Mutational analysis of a minibinder against Salinarimonas acylphosphatase

A methionine offers its flexible, nonpolar side chain from a helix of the target, an acylphosphatase from Salinarimonas. Around it, the binding site combines hydrophobic and charged helical residues with nearby loops and strands. The binder is a helical miniprotein of 65 residues. Every structure and outcome described here reflects how a predictive model sees the interface, and none comes from an experiment.

Target sequence: MSADPPADDDHVEVRLRLAGRALDEGYRAFAEERLFRYGLAGGVRVEPGAREATIVARGPAALVDMLEVACLLGPARSLVESCVSEDATLGTALA

Starting binder sequence: SEEEFKRNLREEIERYKELKKRGLIDPKYALSDEILDSMIAIAEKGVEGFPEAFKEVYEAVVKSN

Structure prediction before any mutation:
Amino acid sequence: MSADPPADDDHVEVRLRLAGRALDEGYRAFAEERLFRYGLAGGVRVEPGAREATIVARGPAALVDMLEVACLLGPARSLVESCVSEDATLGTALA
Amino acid sequence: SEEEFKRNLREEIERYKELKKRGLIDPKYALSDEILDSMIAIAEKGVEGFPEAFKEVYEAVVKSN
Repeated sequence: MSADPPADDDHVEVRLRLAGRALDEGYRAFAEERLFRYGLAGGVRVEPGAREATIVARGPAALVDMLEVACLLGPARSLVESCVSEDATLGTALA
Repeated sequence: SEEEFKRNLREEIERYKELKKRGLIDPKYALSDEILDSMIAIAEKGVEGFPEAFKEVYEAVVKSN
């Protein structure tokens, strides 16, 4: 094992708390597909009533940034009205 | 990479523009093409804090309506 810091570029963990409309299973599928496309760890939860969603994304900061942008725009059926980012930079055990 | 970020951003913006063209986004909350193109141009310059800049613009448009 290398003694160096993590190999990832600015490795971050972000929690996005979204509010809006039609944040349902279709939104979850969209956001999960983007997590997969960008190679990010994390997950997506949508709340009953489809007005709230939570996304956790872990990985290189630039890709997490791209995920945030994509999820603000979202799929056609959904409207994100607000997004609160919680930059939960988890120190890895390596730090 | 920066090039991958820019490519992904363009793809997302073009998708959004197509949805607008098809009438699938409520025009009351829609980002104008002018704003979307400005955001692409900013990202091409490698602006630190781009996602925050984008989020501010996005929410200002959506909340003002």

Each design is made from the best one so far, called the reference, and is compared with it. The starting binder is the first reference. Residues belong to the binder unless identified as the target's.

N8D/F50H/E59H greatly reduces predicted binding. In the reference, N8 on helix 1 rests against target Y38 and M66, while on helix 3, F50 covers target V69 and E59 hydrogen bonds to the backbone of target C83. The mutant cannot be placed reliably on the target. Added charge or polarity beside nonpolar surface may be costly, but this design does not separate the three mutations.

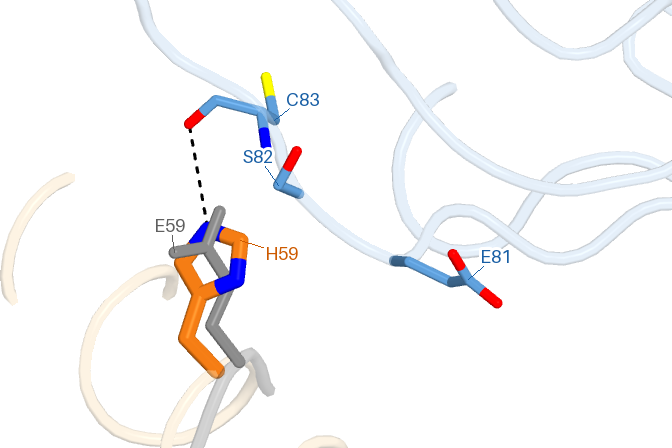
E59H beside target E81, S82 and C83, with the old side chain in gray, the new one in orange and target residues in blue. In every panel, a dashed line is a polar contact in that particular model; only those that persist from model to model count as bonds in the text.

M39F leaves predicted binding essentially unchanged. Neither methionine nor phenylalanine at this helix 2 position makes lasting contact with the target, which is consistent with a neutral exchange of hydrophobic side chains. The mutation is not kept.

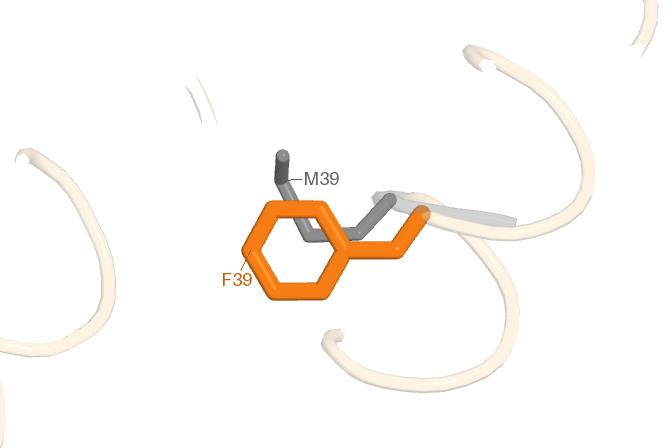
M39F, with no target residue near enough to be drawn.

F50L is strongly disfavored by the calculation. The phenylalanine ring lies against target V69, whereas the leucine variant has no dependable binding geometry. Leucine is also hydrophobic, so the size or flat shape of the ring probably matters, either for this contact or for the binder's own packing.

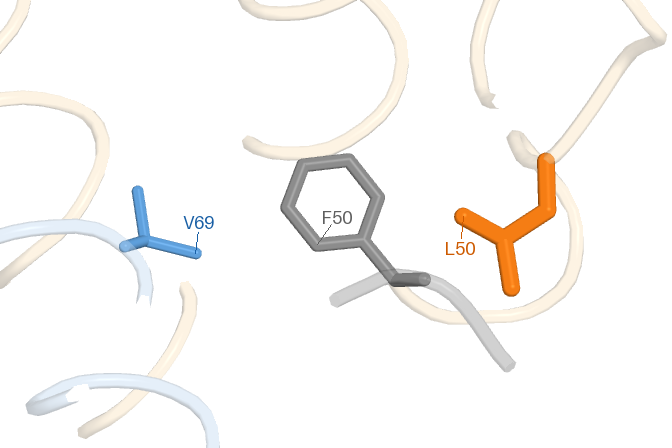
F50L near target V69, with the variant superimposed on the reference pose.

R15K/F50L/E59D is expected to hurt binding severely. In the reference, R15 lies against target F30 and hydrogen bonds to the backbone of target G74, despite the nearby positive charge of target R34. Lysine and aspartate preserve the charges at positions 15 and 59 but shorten their reach. The model finds no convincing complex, and since F50L alone has that effect, little can be inferred about the other mutations.

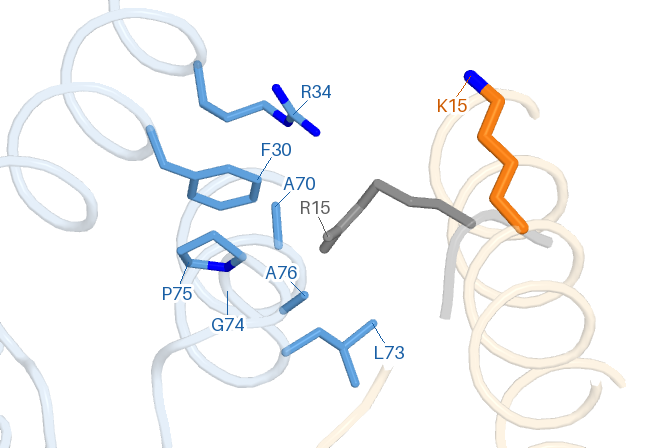
R15K overlaid on the reference pose, among target residues including F30, R34 and G74.

Y58F reduces predicted binding. Y58, on helix 3, packs against target L72 and V80 and hydrogen bonds to the backbone of both. Phenylalanine keeps the packing but lacks the hydroxyl needed for those bonds. The comparison suggests that satisfying the target's backbone polar groups adds something that the ring alone cannot supply.

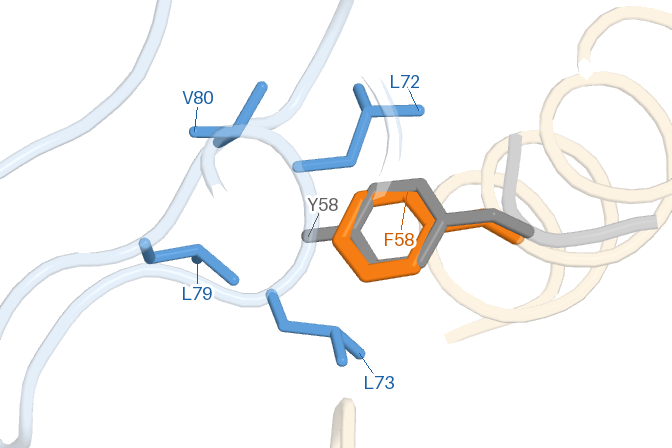
Y58F with target L72, L73, L79 and V80.

With R15H/L24F/K63Y, predicted binding falls sharply. H15 gives up the arginine's contacts with target F30 and G74 and only grazes target R34. In a binder loop, F24 settles against target A76, which L24 scarcely reached, while L19 loses its contact with that same alanine. Y63 gains a hydrogen bond to the backbone of target E81, where lysine had no steady partner. E4, F5 and E12 also gain packing against target L63, A62 and R34, respectively. These additions apparently fail to offset the losses, although no single mutation can be blamed.

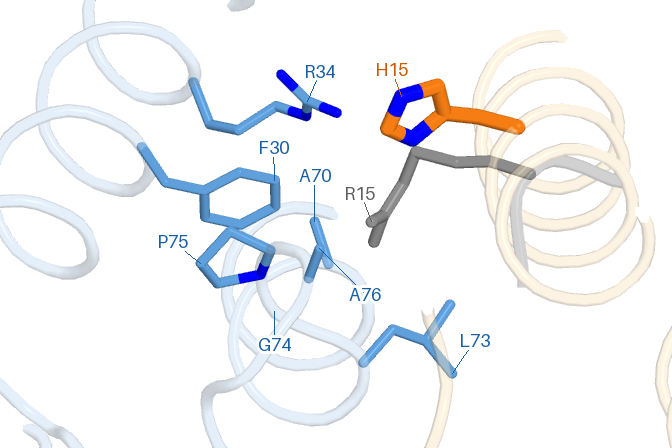
R15H and the target surface around F30, R34, G74 and A76.

The calculation strongly disfavors Y58K. Lysine abandons the tyrosine's contacts with target L72 and V80, instead lying along target E68 in a salt bridge and hydrogen bonding to target S85. The whole binder shifts: V47, F54 and V61 gain contacts, but F5 and P51 leave target D65, and E12 leaves target M66. A flexible, charged side chain seems a poor substitute for the ring, even when it finds an opposite charge.

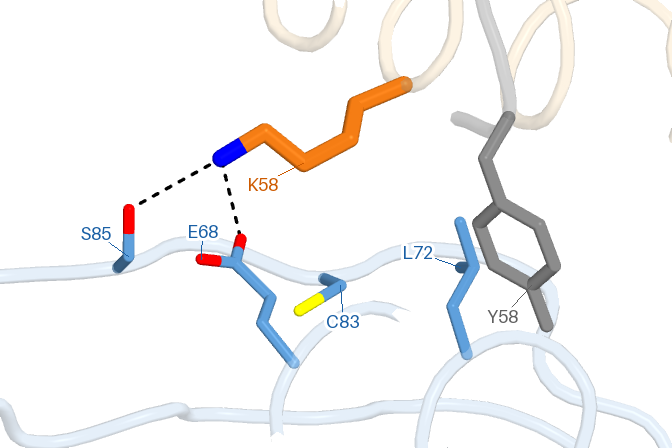
Y58K with target E68, L72, C83 and S85, the old binder superimposed on the new pose.

E11V/R15N/Y58R also lowers predicted binding by a wide margin. E11 has no regular target partner in the reference, but R15 and Y58 each combine packing with hydrogen bonding to the target backbone. Replacing both plausibly loosens helices 1 and 3 together. The mutant's placement is too uncertain for new contacts to be assigned.

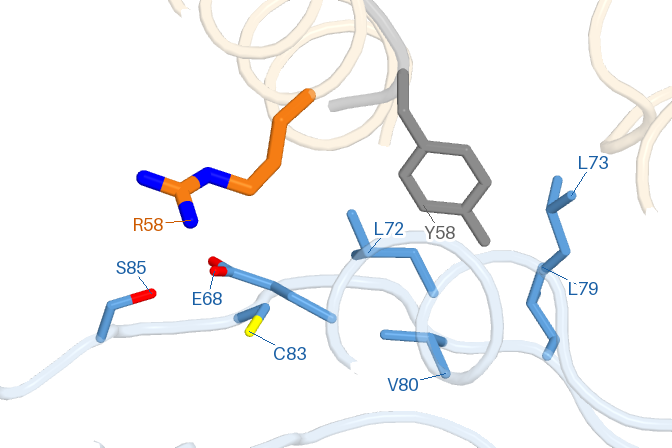
Y58R laid over the reference pose, near target residues including E68, L72 and V80.

A53K is expected to help binding. Neither alanine nor lysine at this helix 3 position touches the target consistently, so the contacts do not explain the gain. One possibility is that added positive charge suits the acidic residues nearby on both proteins. This design becomes the reference, and K53 is carried forward.

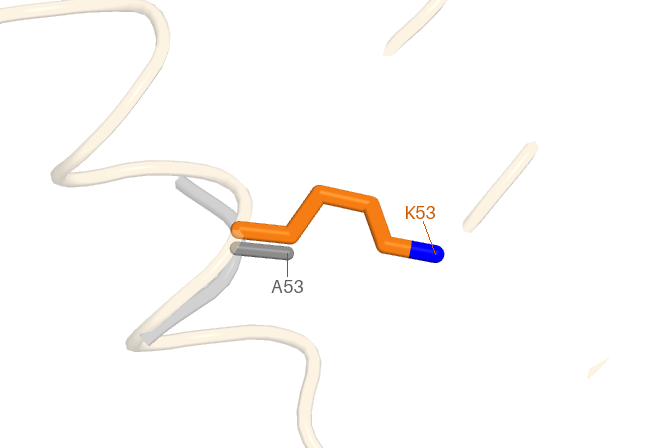
A53K, with no target residue within drawing range.

E59N makes no appreciable difference to predicted binding. The shorter, neutral asparagine loses the hydrogen bond to the backbone of target C83. Packing of K55 on target C83 and of V62 on target E81 also disappears. These contacts toward the end of helix 3 therefore appear to contribute little. The reference retains E59.

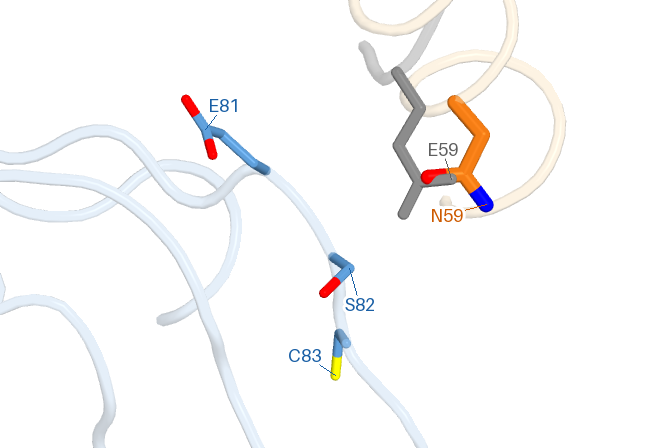
E59N alongside target E81, S82 and C83.

R15G is disfavored by the calculation. With no side chain, position 15 loses its packing on target F30 and its bond to the backbone of target G74, although I25 now reaches target A76. The arginine's contacts seem worth any repulsion from target R34. Glycine may also make helix 1 less stable.

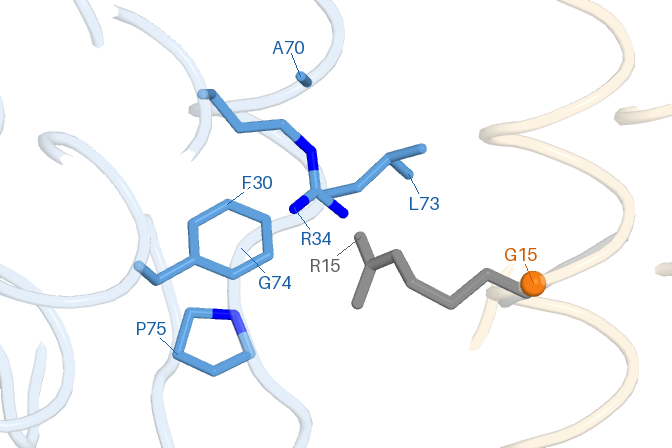
R15G facing the target surface that includes F30, R34 and G74.

For L9N/L19T/Y29E, predicted binding is much reduced. In the reference, L9 meets target M66, L19 meets target A76, and the loop residue Y29 lies on target L79 while hydrogen bonding to target R21. All three replacements are more polar, and no well-defined complex emerges. Loss of hydrophobic coverage is a likely cause, though each mutation's share is unknown.

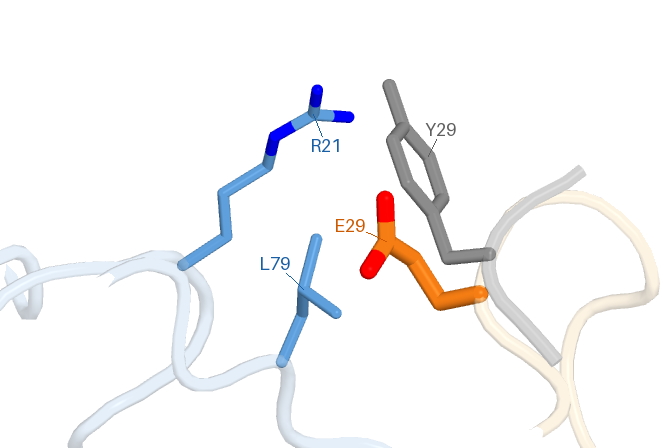
Y29E near target R21 and L79, with the variant placed on the reference pose.

F54L is expected to hurt binding substantially. F54 spans target V69, L72 and L73, a hydrophobic patch on one helix. Leucine still reaches target V69 and L72 but misses L73, and the neighboring K55 trades its backbone hydrogen bond with target C83 for a bond to target S85. The breadth of the ring appears necessary to cover the patch.

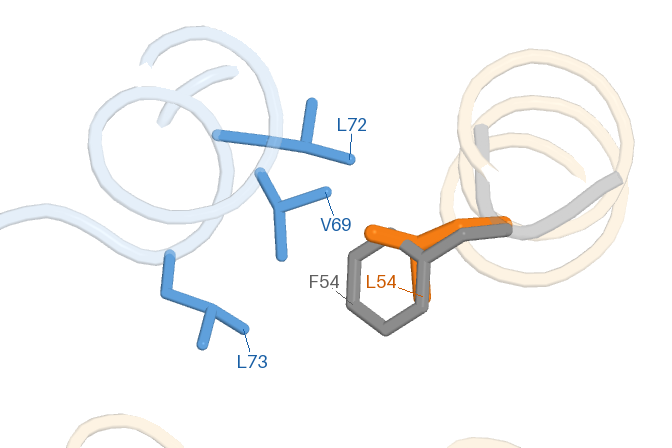
F54L against target V69, L72 and L73.

F54I likewise causes a large drop in predicted binding. Of the phenylalanine's partners, the beta-branched isoleucine keeps only target V69. New packing of F5 on target A62 and F50 on target D65, with a salt bridge from E12 to target R37, does not compensate. Both aliphatic replacements lose target L73, supporting the inference that hydrophobicity must come with sufficient reach here.

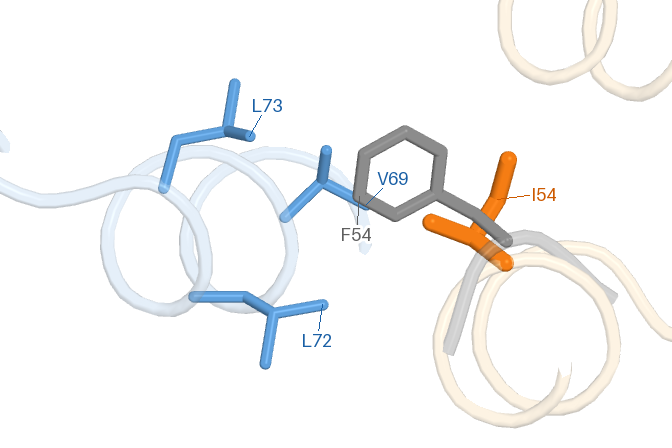
F54I with target V69, L72 and L73.

Y58S is heavily disfavored by the calculation. The tyrosine's packing and backbone bonds at target L72 and V80 give way to a complex that cannot be modelled with confidence. Serine retains a hydroxyl, but it has no ring and is probably too short to deliver that group to the same place.

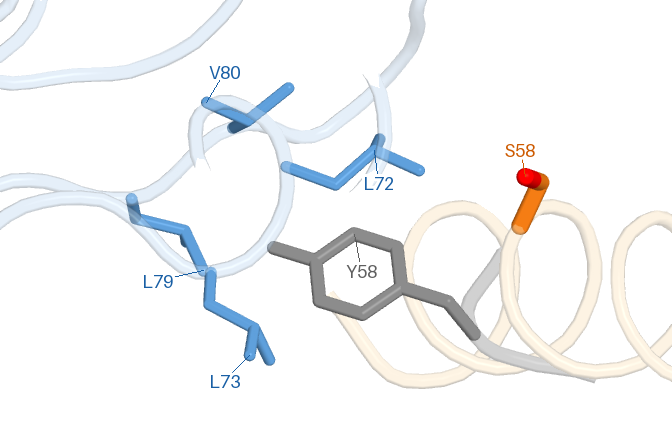
Y58S superimposed on the reference pose, beside target L72, L73, L79 and V80.

E12D markedly reduces predicted binding. In the reference, E12 forms a salt bridge with target R34, hydrogen bonds to target Y38 and lies against target M66 and A70. Aspartate carries the same charge on a chain one methylene shorter, yet the variant has no reliable docked position. Glutamate's length probably lets it cross the nonpolar surface and reach its polar partners, and aspartate's lower helix propensity may add to the cost.

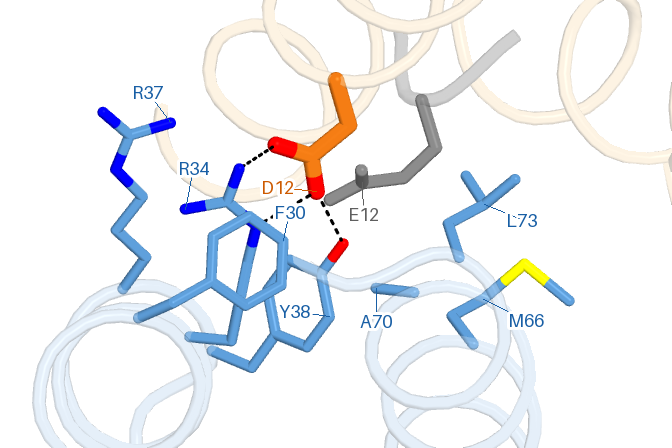
E12D overlaid on the reference pose, among target residues including R34, Y38, M66 and A70.

E2K/E4I/G46D improves predicted binding. Position 2 on helix 1 and position 46 in a loop make no persistent target contact before or after, and I4 only brushes target L63, as E4 did. The contacts thus offer no clear explanation, and the gain cannot be assigned to one mutation. All three join A53K in the new reference.

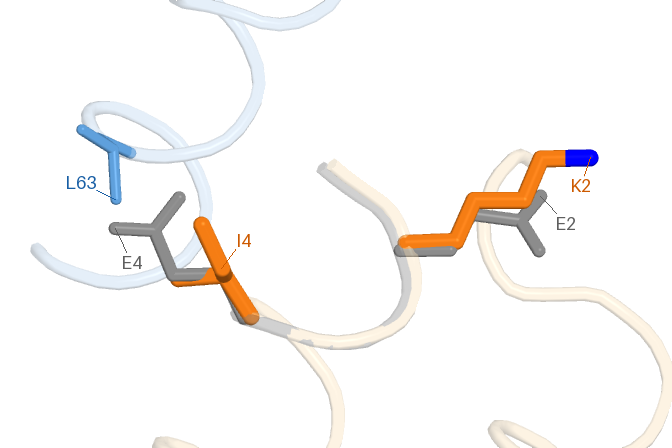
E4I and E2K, shown with target L63.

P51A is favored by the calculation. Alanine sits against target D65 just as proline did, so no new partner accounts for the improvement. Replacing proline restores a backbone amide hydrogen and relaxes a conformational constraint, which may let the early part of helix 3 settle more comfortably. A51 is carried into the reference.

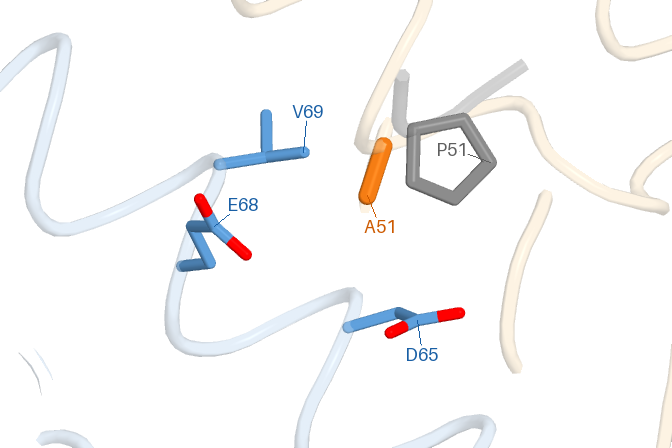
P51A next to target D65, E68 and V69.

Y58S, made in this updated reference, is again expected to hurt binding greatly. This time the complex can be modelled, and serine makes only marginal contact with target L72, without the tyrosine's bonds to the backbone of target L72 and V80. K55 also loses its salt bridge with target E68, its packing on target L72 and its bond to the backbone of target C83. Y58 may therefore help seat the neighboring turn of helix 3.

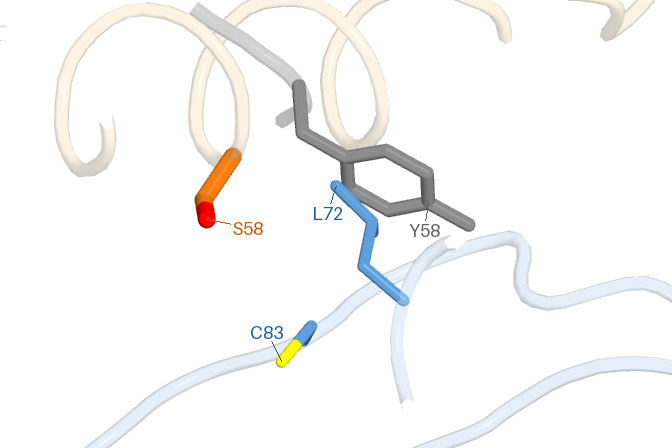
Y58S with target L72 and C83, the old binder aligned to the new pose.

The best design overall is E2K/E4I/G46D/P51A/A53K. Its predicted binding is greatly improved over the start, and its interface is modelled with confidence.

Final binder sequence: SKEIFKRNLREEIERYKELKKRGLIDPKYALSDEILDSMIAIAEKDVEGFAEKFKEVYEAVVKSN

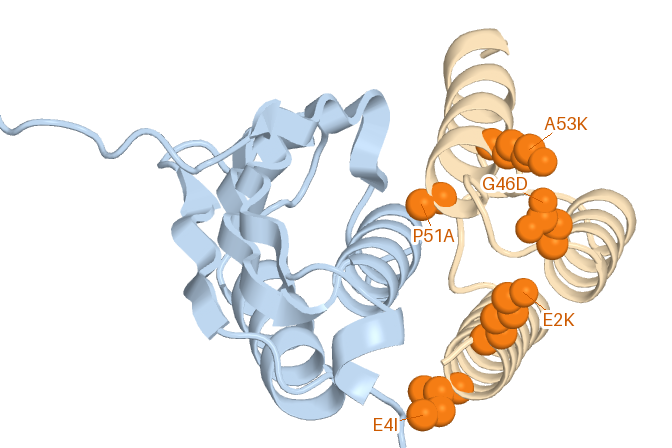
The final complex, with the target in pale blue, the binder in pale orange and side chains that differ from the start as orange spheres.

The predictions favor a binder that engages this target through helices 1 and 3. On helix 3, they prefer a broad aromatic ring at position 54 to cover target V69, L72 and L73, and tyrosine at position 58 to combine packing with backbone hydrogen bonds at target L72 and V80. Phenylalanine is also preferred to leucine at position 50, although its contact with target V69 is not a steady feature of the final complex. On helix 1, they favor the full length of glutamate at position 12, reaching target R34 and Y38, and arginine at position 15, against target F30 and G74. Nonpolar packing by L9, L19 and the loop residue Y29 is supported only as a group.

Shortening these side chains, or exchanging the rings for aliphatic or charged groups, is disfavored even when new contacts appear elsewhere, whereas positions 39 and 59 tolerate the single mutations tried. The computed gains come from leaving the central contacts intact and changing their surroundings, with alanine in place of proline at position 51 and substitutions at positions that touch the target little or not at all.